Scientist: The surface this nanobody covers is a patch of strands, loops and helix on a glycine cleavage H-family protein from Carnobacterium, with hydrophobic side chains set among glutamates.

The target sequence is: MTVYYSENGLWLEEVQEGIKVGISAKGQDDLGEVMFVDLTPETTQVEKDATLIGVEAAKAVTELTSPVKGQVVAWNLELSENPELLNSTKKEDNWIVILDQVDKELLSSLAISE

The starting nanobody is: DVQLVESGGGLVQAGGSLRLSCAASGFTFSDYLMYWGRQAPGKGREWVSGINRSGTVTAYASSVKGRFTISRDNAKNTLYLQMNNLKPEDTALYYCARGYNVYSGGEGSIYWGQGTQVTVSS

Predicted structure:
């Protein structure tokens, strides 16, 4: 499966239910060790550049924003109590959200390597 | 054989309450994130609520926060949605969903139940 990368440090992978989004190696390097995650799951429609999560990490306190528009299918609700999952190199740990109805042309315009 | 069987839907007047249940079988229920979603006629699927494996973290769409309560009973393999102060715009097919198993590497898919109809009359 092709994995796409946003400039703000996310990976995006097509899965059966849509597009799975998580923190990339570049995102981890940019942020350093994540210590706190603020999930904002009340939105069911994510616009391009909308906040997915807030992050407090060793190098930054910032928000990770979506590079694509989509409808939420699932949030990784384990992040609230286990922010260290974002420090893992495994996609099953460091994923944030799954989005449906993502524009395939916009997705294909993202980088395929970091 | 994964199964998710929703029940508890029905016709209710605005301001009323319903409690939905989702009986799960064919997988280790306590290893999965669980969700409720809904689909109104002529609209796309809407995420409604989610709950982590232990039930200690819950989340709600803004349209239902404060009125709906998600819970789970891992001993009974059952997911619940308590819906209070129902509004006509809550009318939809409600379905539960098994999220990803955190332990198995994320290559699986979300499994959706068949749904239970909720109709809120004014």
């Amino acid at each position: 499966m092709t994995v796409y990368y946003s400039e703000n440090g996310l990976w995006l992978e097509e899965v059966q239910e849509g597009i799975k989004v998580g923190i990339s190696a570049k995102g981890q390097d940019d942020l350093g060790e994540v210590m706190f995650v603020d999930l904002t799951p009340e939105t069911t429609q994510v616009e391009k550049d909308a906040t997915l999560i807030g992050v407090e990490a060793a190098k930054a306190v910032t928000e990770l924003t979506s590079p694509v528009k989509g409808q939420v299918v699932a949030w990784n609700l384990e992040l609230s109590e286990n922010p260290e999952l974002l420090n893992s190199t495994k996609k099953e740990d460091n994923w944030i959200v799954i989005l449906d109805q993502v524009d395939k042309e916009l997705l294909s315009s993202l980088a395929i390597s970091e | 054989d994964v199964q998710l069987v929703e029940s508890g839907g029905g016709l209710v007047q605005a301001g009323g309450s319903l409690r939905l249940s989702c009986a799960a079988s064919g997988f280790t229920f306590s290893d999965y994130l669980m969700y409720w979603g809904r689909q109104a006629p002529g609209k796309g699927r809407e995420w409604v609520s989610g709950i982590n494996r232990s039930g200690t973290v819950t989340a709600y769409a803004s349209s239902v926060k404060g009125r709906f309560t998600i819970s789970r009973d891992n001993a009974k393999n059952t997911l619940y949605l308590q819906m209070n102060n129902l509004k006509p715009e809550d009318t939809a097919l409600y379905y539960c969903a098994r999220g990803y198993n955190v332990y198995s590497g994320g290559e699986g898919s979300i499994y959706w139940g068949q749904g239970t109809q909720v109709t809120v009359s004014s």

How does it sit?

Colleague: CDR1 lies against the target's A74, E78 and W95, CDR2 around L77 and E81, and CDR3 by E17, K20 and I98. Numbering is sequential along each chain. Every structure and binding effect here is computed, with nothing measured.

Scientist: With the start as our incumbent, what about Y100→W? That CDR3 tyrosine rests on the target's K20, W95 and I98.

Colleague: It is predicted to diminish binding sharply. The mutant cannot be placed reliably, so I can only infer that the larger ring fits poorly.

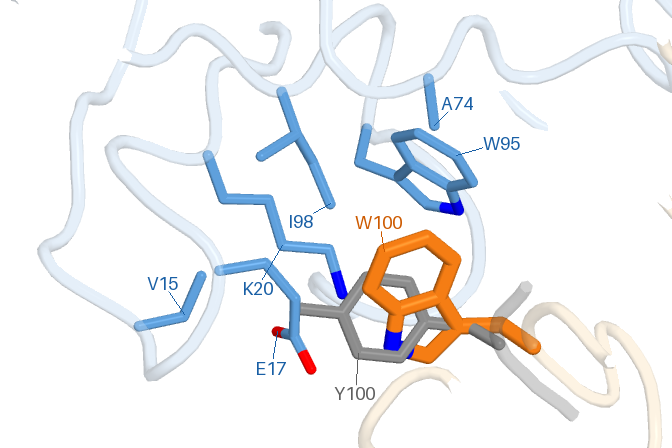
Y100→W, with the old side chain gray, the new one orange, and target residues including K20, W95 and I98 blue. Dashes in these pictures mark polar contacts in a single prediction; some don't hold up in repeat predictions, and the text doesn't count them.

Scientist: And A59→R with I110→F? The alanine touches the target's P41 and L77, while the isoleucine lies against E17 and hydrogen-bonds to it through its own backbone.

Colleague: The pair comes out behind in the prediction, with uncertain contacts. Arginine may be too long and charged for those nonpolar neighbors, but either mutation could be responsible.

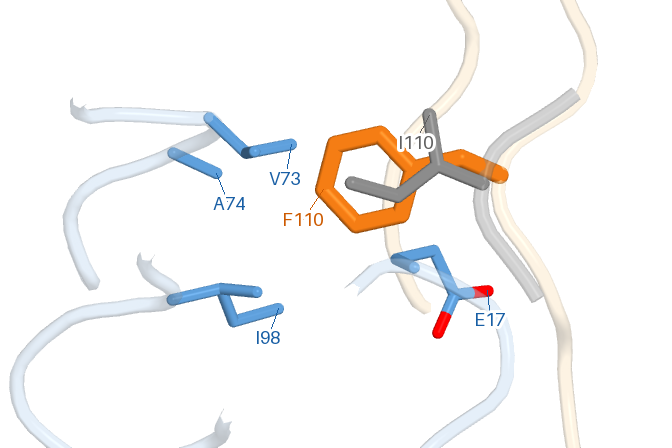
I110→F beside the target's E17, V73, A74 and I98.

Scientist: What of L33→Y, where the CDR1 leucine meets the target's E78 and W95?

Colleague: Predicted affinity is far lower, and no dependable arrangement emerges. A broad, rigid ring may not fit where leucine does.

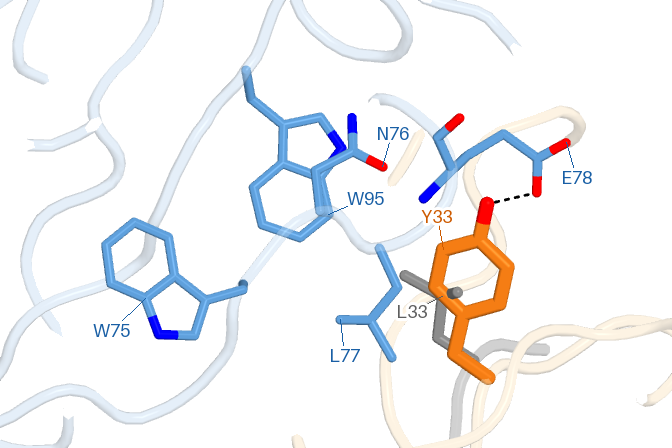
L33→Y near the target's L77, E78 and W95.

Scientist: How does I110→L fare, at the contact with the target's E17?

Colleague: It is computed to be unfavorable, with the geometry unresolved. Leucine has the same size and backbone groups as isoleucine, so the position of the branch probably matters.

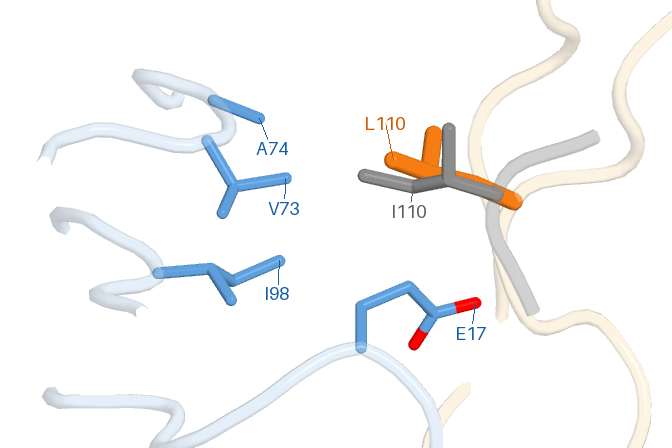
I110→L with the target's E17, V73 and I98.

Scientist: Take L33→F with G106→L. The leucine sits on the target's E78 and W95, and the CDR3 glycine grazes K20 and E92.

Colleague: That mutant falls far behind in the prediction and has no trustworthy placement. Phenylalanine may share tyrosine's difficulty at 33, though losing a flexible glycine could also hurt.

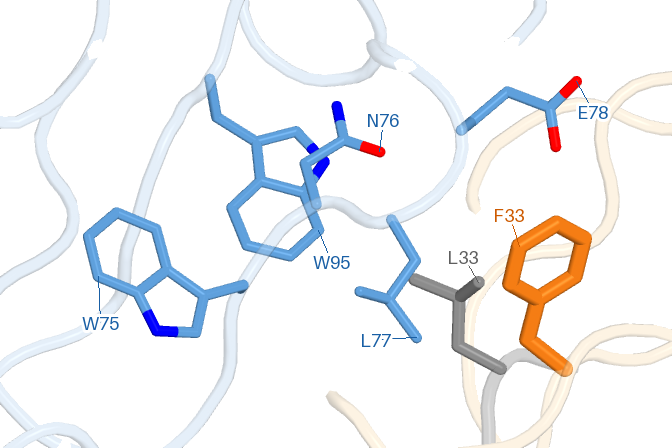
L33→F beside the target's N76, E78 and W95.

Scientist: And G50→V with I110→N? This CDR2 glycine brushes the target's L77, and the isoleucine leans on E17.

Colleague: Together they are predicted to diminish binding greatly, and their contacts are unclear. Valine could crowd the interface, while asparagine gives up nonpolar surface.

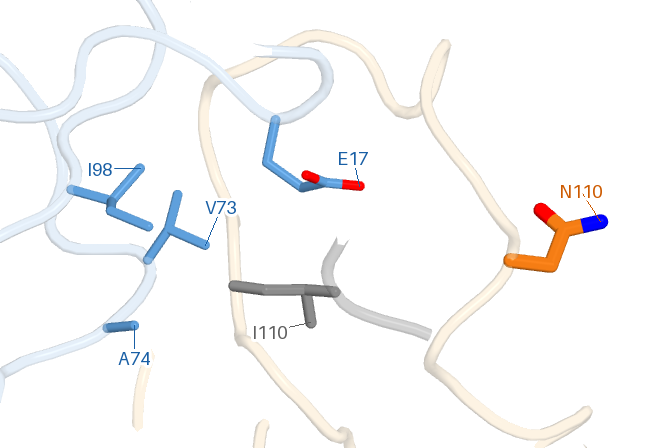
I110→N, laid onto the incumbent's pose, near the target's E17, V73 and I98.

Scientist: What about Y35→N with G105→K? The tyrosine touches the target's A74 and hydrogen-bonds to the backbone of W75. The glycine only skims E92.

Colleague: Predicted affinity is lower, with no reliable structure. Asparagine is probably too short to reach tyrosine's partners, although the lysine's effect cannot be separated out.

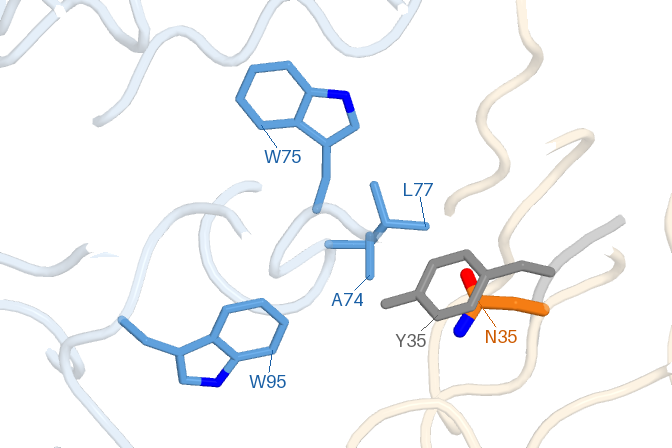
Y35→N with the target's A74, W75, L77 and W95.

Scientist: Suppose L33→N alone replaces the leucine against the target's E78 and W95?

Colleague: It is computed to be strongly unfavorable, and the placement is doubtful. Asparagine is not much smaller than leucine, which suggests this position needs hydrophobicity as well as fit.

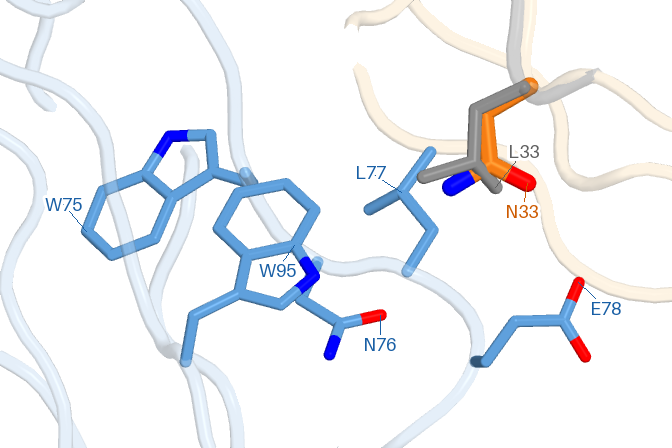
L33→N, overlaid on the incumbent's pose, near the target's L77, E78 and W95.

Scientist: And L33→N with Y100→A? Both original residues touch the target's W95.

Colleague: The prediction puts this far behind, without a credible pose. The asparagine suffices for a large loss, so we learn little about alanine at 100.

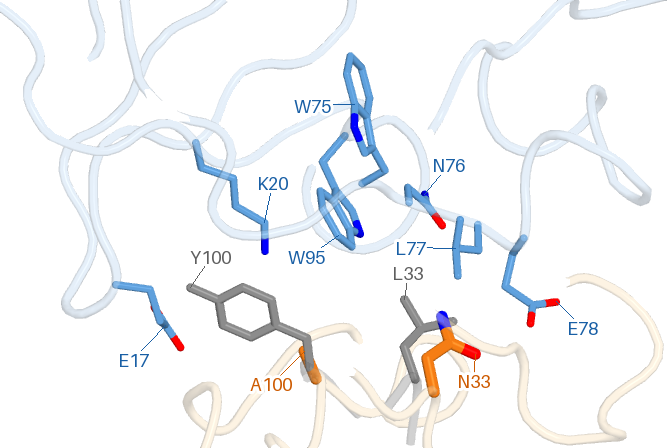
L33→N and Y100→A around the target's K20, E78 and W95.

Scientist: How about Y35→V with V57→Y? The old tyrosine meets the target's A74 and W75, and the old valine rests on helical S80 and E81.

Colleague: Predicted affinity is much lower, and the new contacts are unsettled. Valine cannot supply tyrosine's side-chain hydrogen bond, and a ring at 57 might crowd the helix.

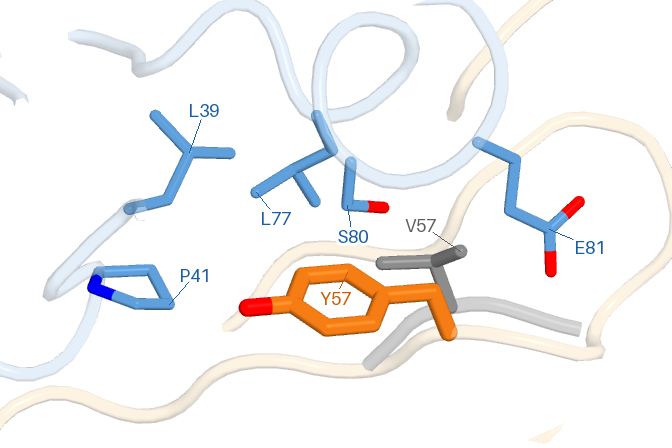
V57→Y near the target's P41, L77, S80 and E81.

Scientist: Consider S109→Y with I110→L. The serine hydrogen-bonds to the target's Q16, next to the isoleucine's contact with E17.

Colleague: This is predicted to diminish binding, again with no firm geometry. Leucine alone is unfavorable, and tyrosine apparently does not rescue it.

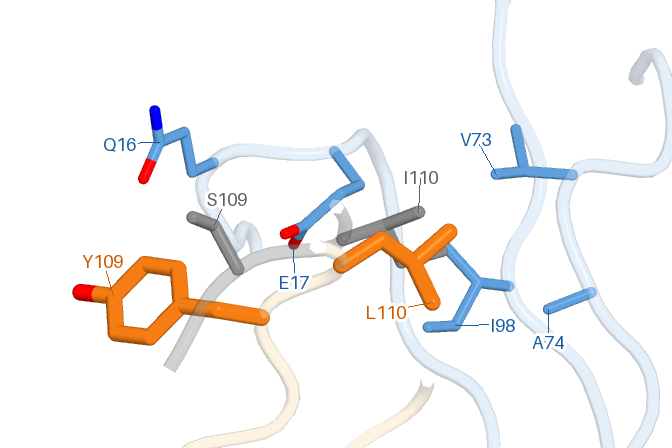
S109→Y and I110→L beside the target's Q16, E17 and I98.

Scientist: The start is still the incumbent. What about V102→N with S109→D? The valine lightly touches the target's E78 and E92, and the serine bonds to Q16.

Colleague: This mutant comes out ahead in the prediction and becomes the incumbent. N102 brushes the target's N76, E78, L85, E92, D93 and W95, a largely polar neighborhood that may suit an amide. D109 loses the Q16 bond and sits near the target's like-charged E17, which does not explain a gain. Neither mutation can take sole credit.

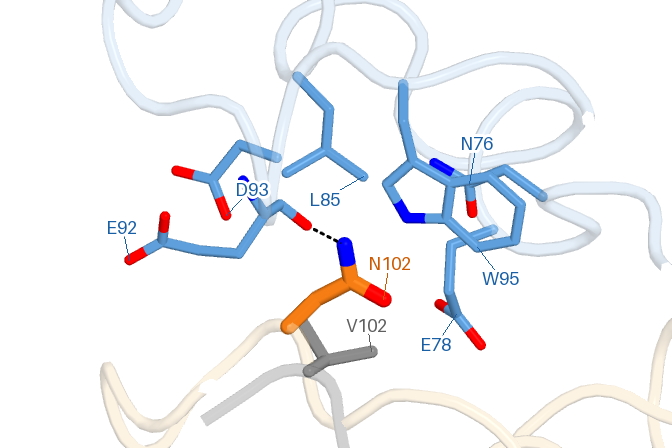
V102→N among the target's N76, E78, E92, D93 and W95.

Scientist: On that background, what does G50→L do, where glycine just reaches the target's L77?

Colleague: It is computed to be highly unfavorable, with no convincing placement. As with the valine-containing mutant, the likely lesson is that position 50 has little room.

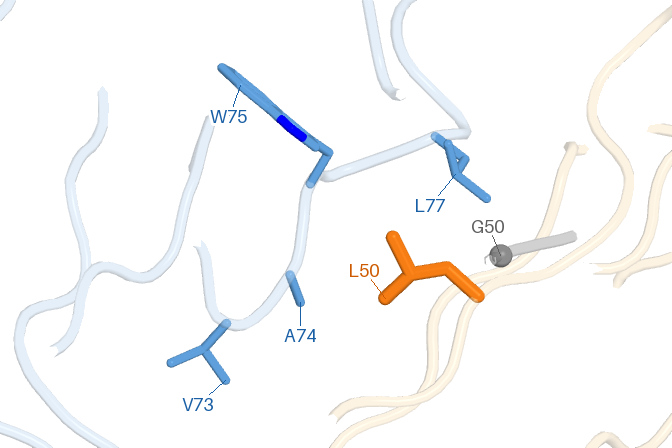
G50→L near the target's A74, W75 and L77.

Scientist: And L33→Y with G106→K? In this incumbent the leucine rests on the target's E78, and the glycine has no lasting partner.

Colleague: Predicted affinity is far lower, and the contacts cannot be trusted. Tyrosine at 33 could account for that, given its earlier showing alone.

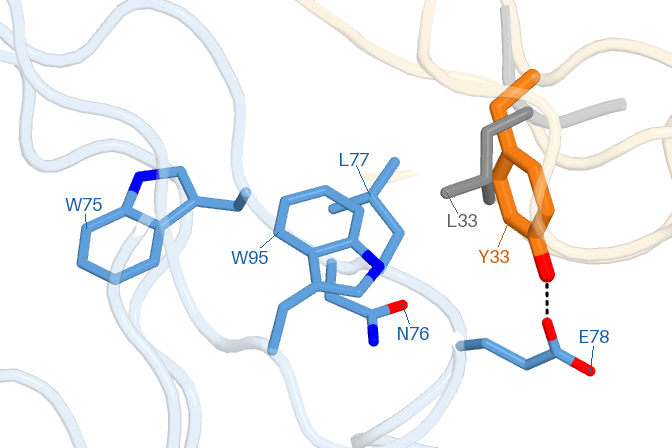
L33→Y with the target's N76, L77, E78 and W95.

Scientist: What about Y100→P with G106→K? The tyrosine still lies on the target's K20, W95 and I98, while the glycine is unengaged.

Colleague: The pair is predicted to boost binding greatly, and both mutations carry forward. P100 keeps only the target's W95, and K106 finds no consistent partner. Elsewhere, the binder's L33 gains contact with the target's W95, N52 with L77, and I110 with I98. Proline may shape CDR3 so that its neighbors seat better, and lysine may complement the acidic surface from a distance, but their shares are unknown.

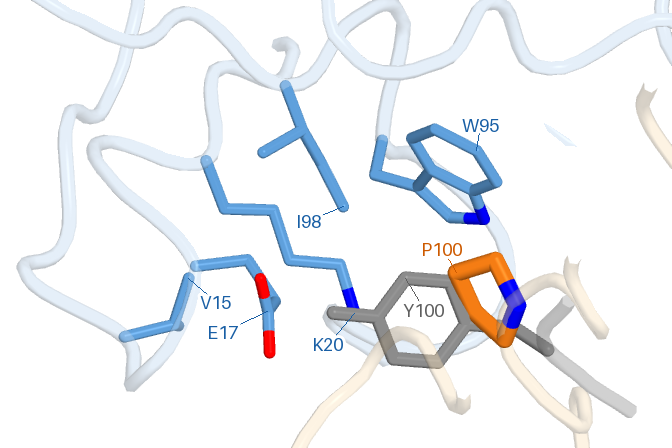
Y100→P beside the target's K20, W95 and I98.

Scientist: How about G108→I with D109→L? The glycine makes no regular contact, while the aspartate now touches the target's V15 and forms a salt bridge with K20.

Colleague: Predicted affinity is essentially unchanged, so the incumbent stays. I108 grazes the target's Q16 and E17. L109 keeps V15, loses K20 and hydrogen-bonds through its backbone to E17. The gains and losses may cancel.

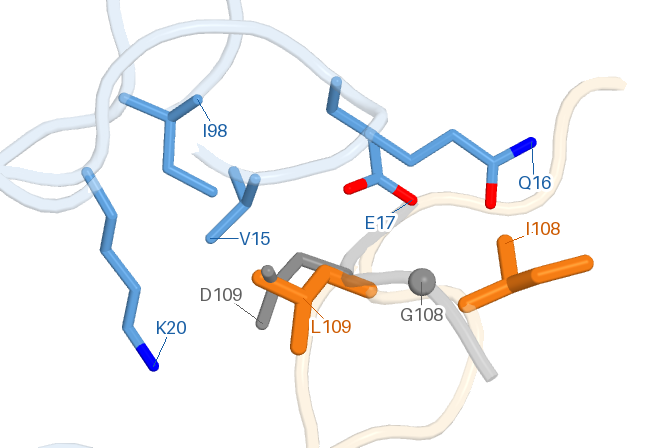
G108→I and D109→L near the target's V15, Q16, E17 and K20.

Scientist: And L33→I, with the leucine now against the target's L77, E78 and W95?

Colleague: It is computed to be favorable and is kept. I33 nestles against the target's N76, L77 and E78, giving up W95. The binder's V57 also loses the target's S80, and D109 loses its salt bridge to K20. Isoleucine may follow this loop better while staying compact and nonpolar, though the contacts alone do not explain the gain.

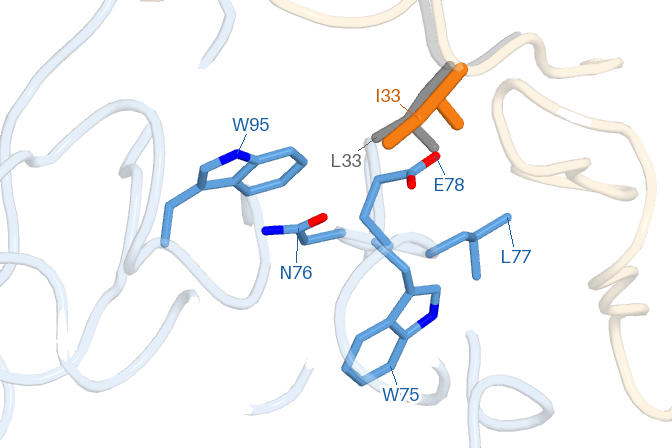
L33→I beside the target's N76, L77, E78 and W95.

Scientist: Which design is best overall?

Colleague: The one carrying L33→I, Y100→P, V102→N, G106→K and S109→D, which comes out far ahead of the start in the prediction and has a confidently modelled interface.

Its sequence is: DVQLVESGGGLVQAGGSLRLSCAASGFTFSDYIMYWGRQAPGKGREWVSGINRSGTVTAYASSVKGRFTISRDNAKNTLYLQMNNLKPEDTALYYCARGPNNYSGKEGDIYWGQGTQVTVSS

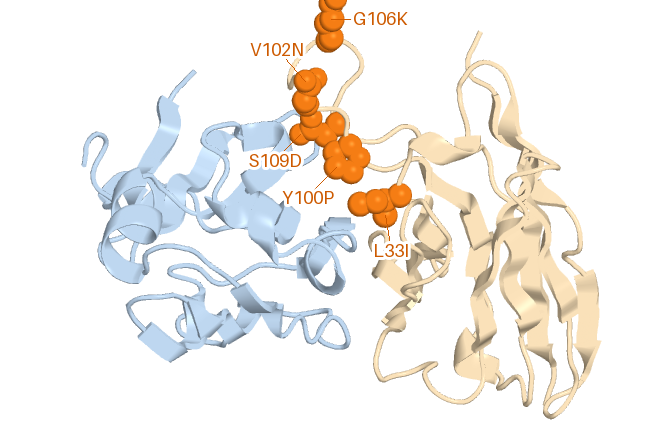
The final complex, with the target pale blue, the binder pale orange and side chains that differ from the start as orange spheres.

Scientist: So what does this target want from a binder?

Colleague: The predictions favor close packing along the target's V72 to E78, supplied by the binder's I33, Y35, W47, N52, A59 and W112. Around that, binder residues engage target glutamates: R53 and K65 form salt bridges with E78 and E42, T56 hydrogen-bonds to E81, and the backbones of S62 and I110 bond to E42 and E17. Many of these roles rest on the modelled structure alone.

Among the variants, the predictions prefer a medium aliphatic side chain at 33, especially isoleucine, along with glycine at 50 and isoleucine at 110. Tyrosine at 35 looks worth keeping, though that evidence comes from double mutants. In CDR3 they favor P100 with K106 and N102 with D109, each as a pair, while 108 and 109 appear tolerant. They argue against aromatic rings or asparagine at 33, added bulk at 50, tryptophan at 100 and even the similar leucine at 110.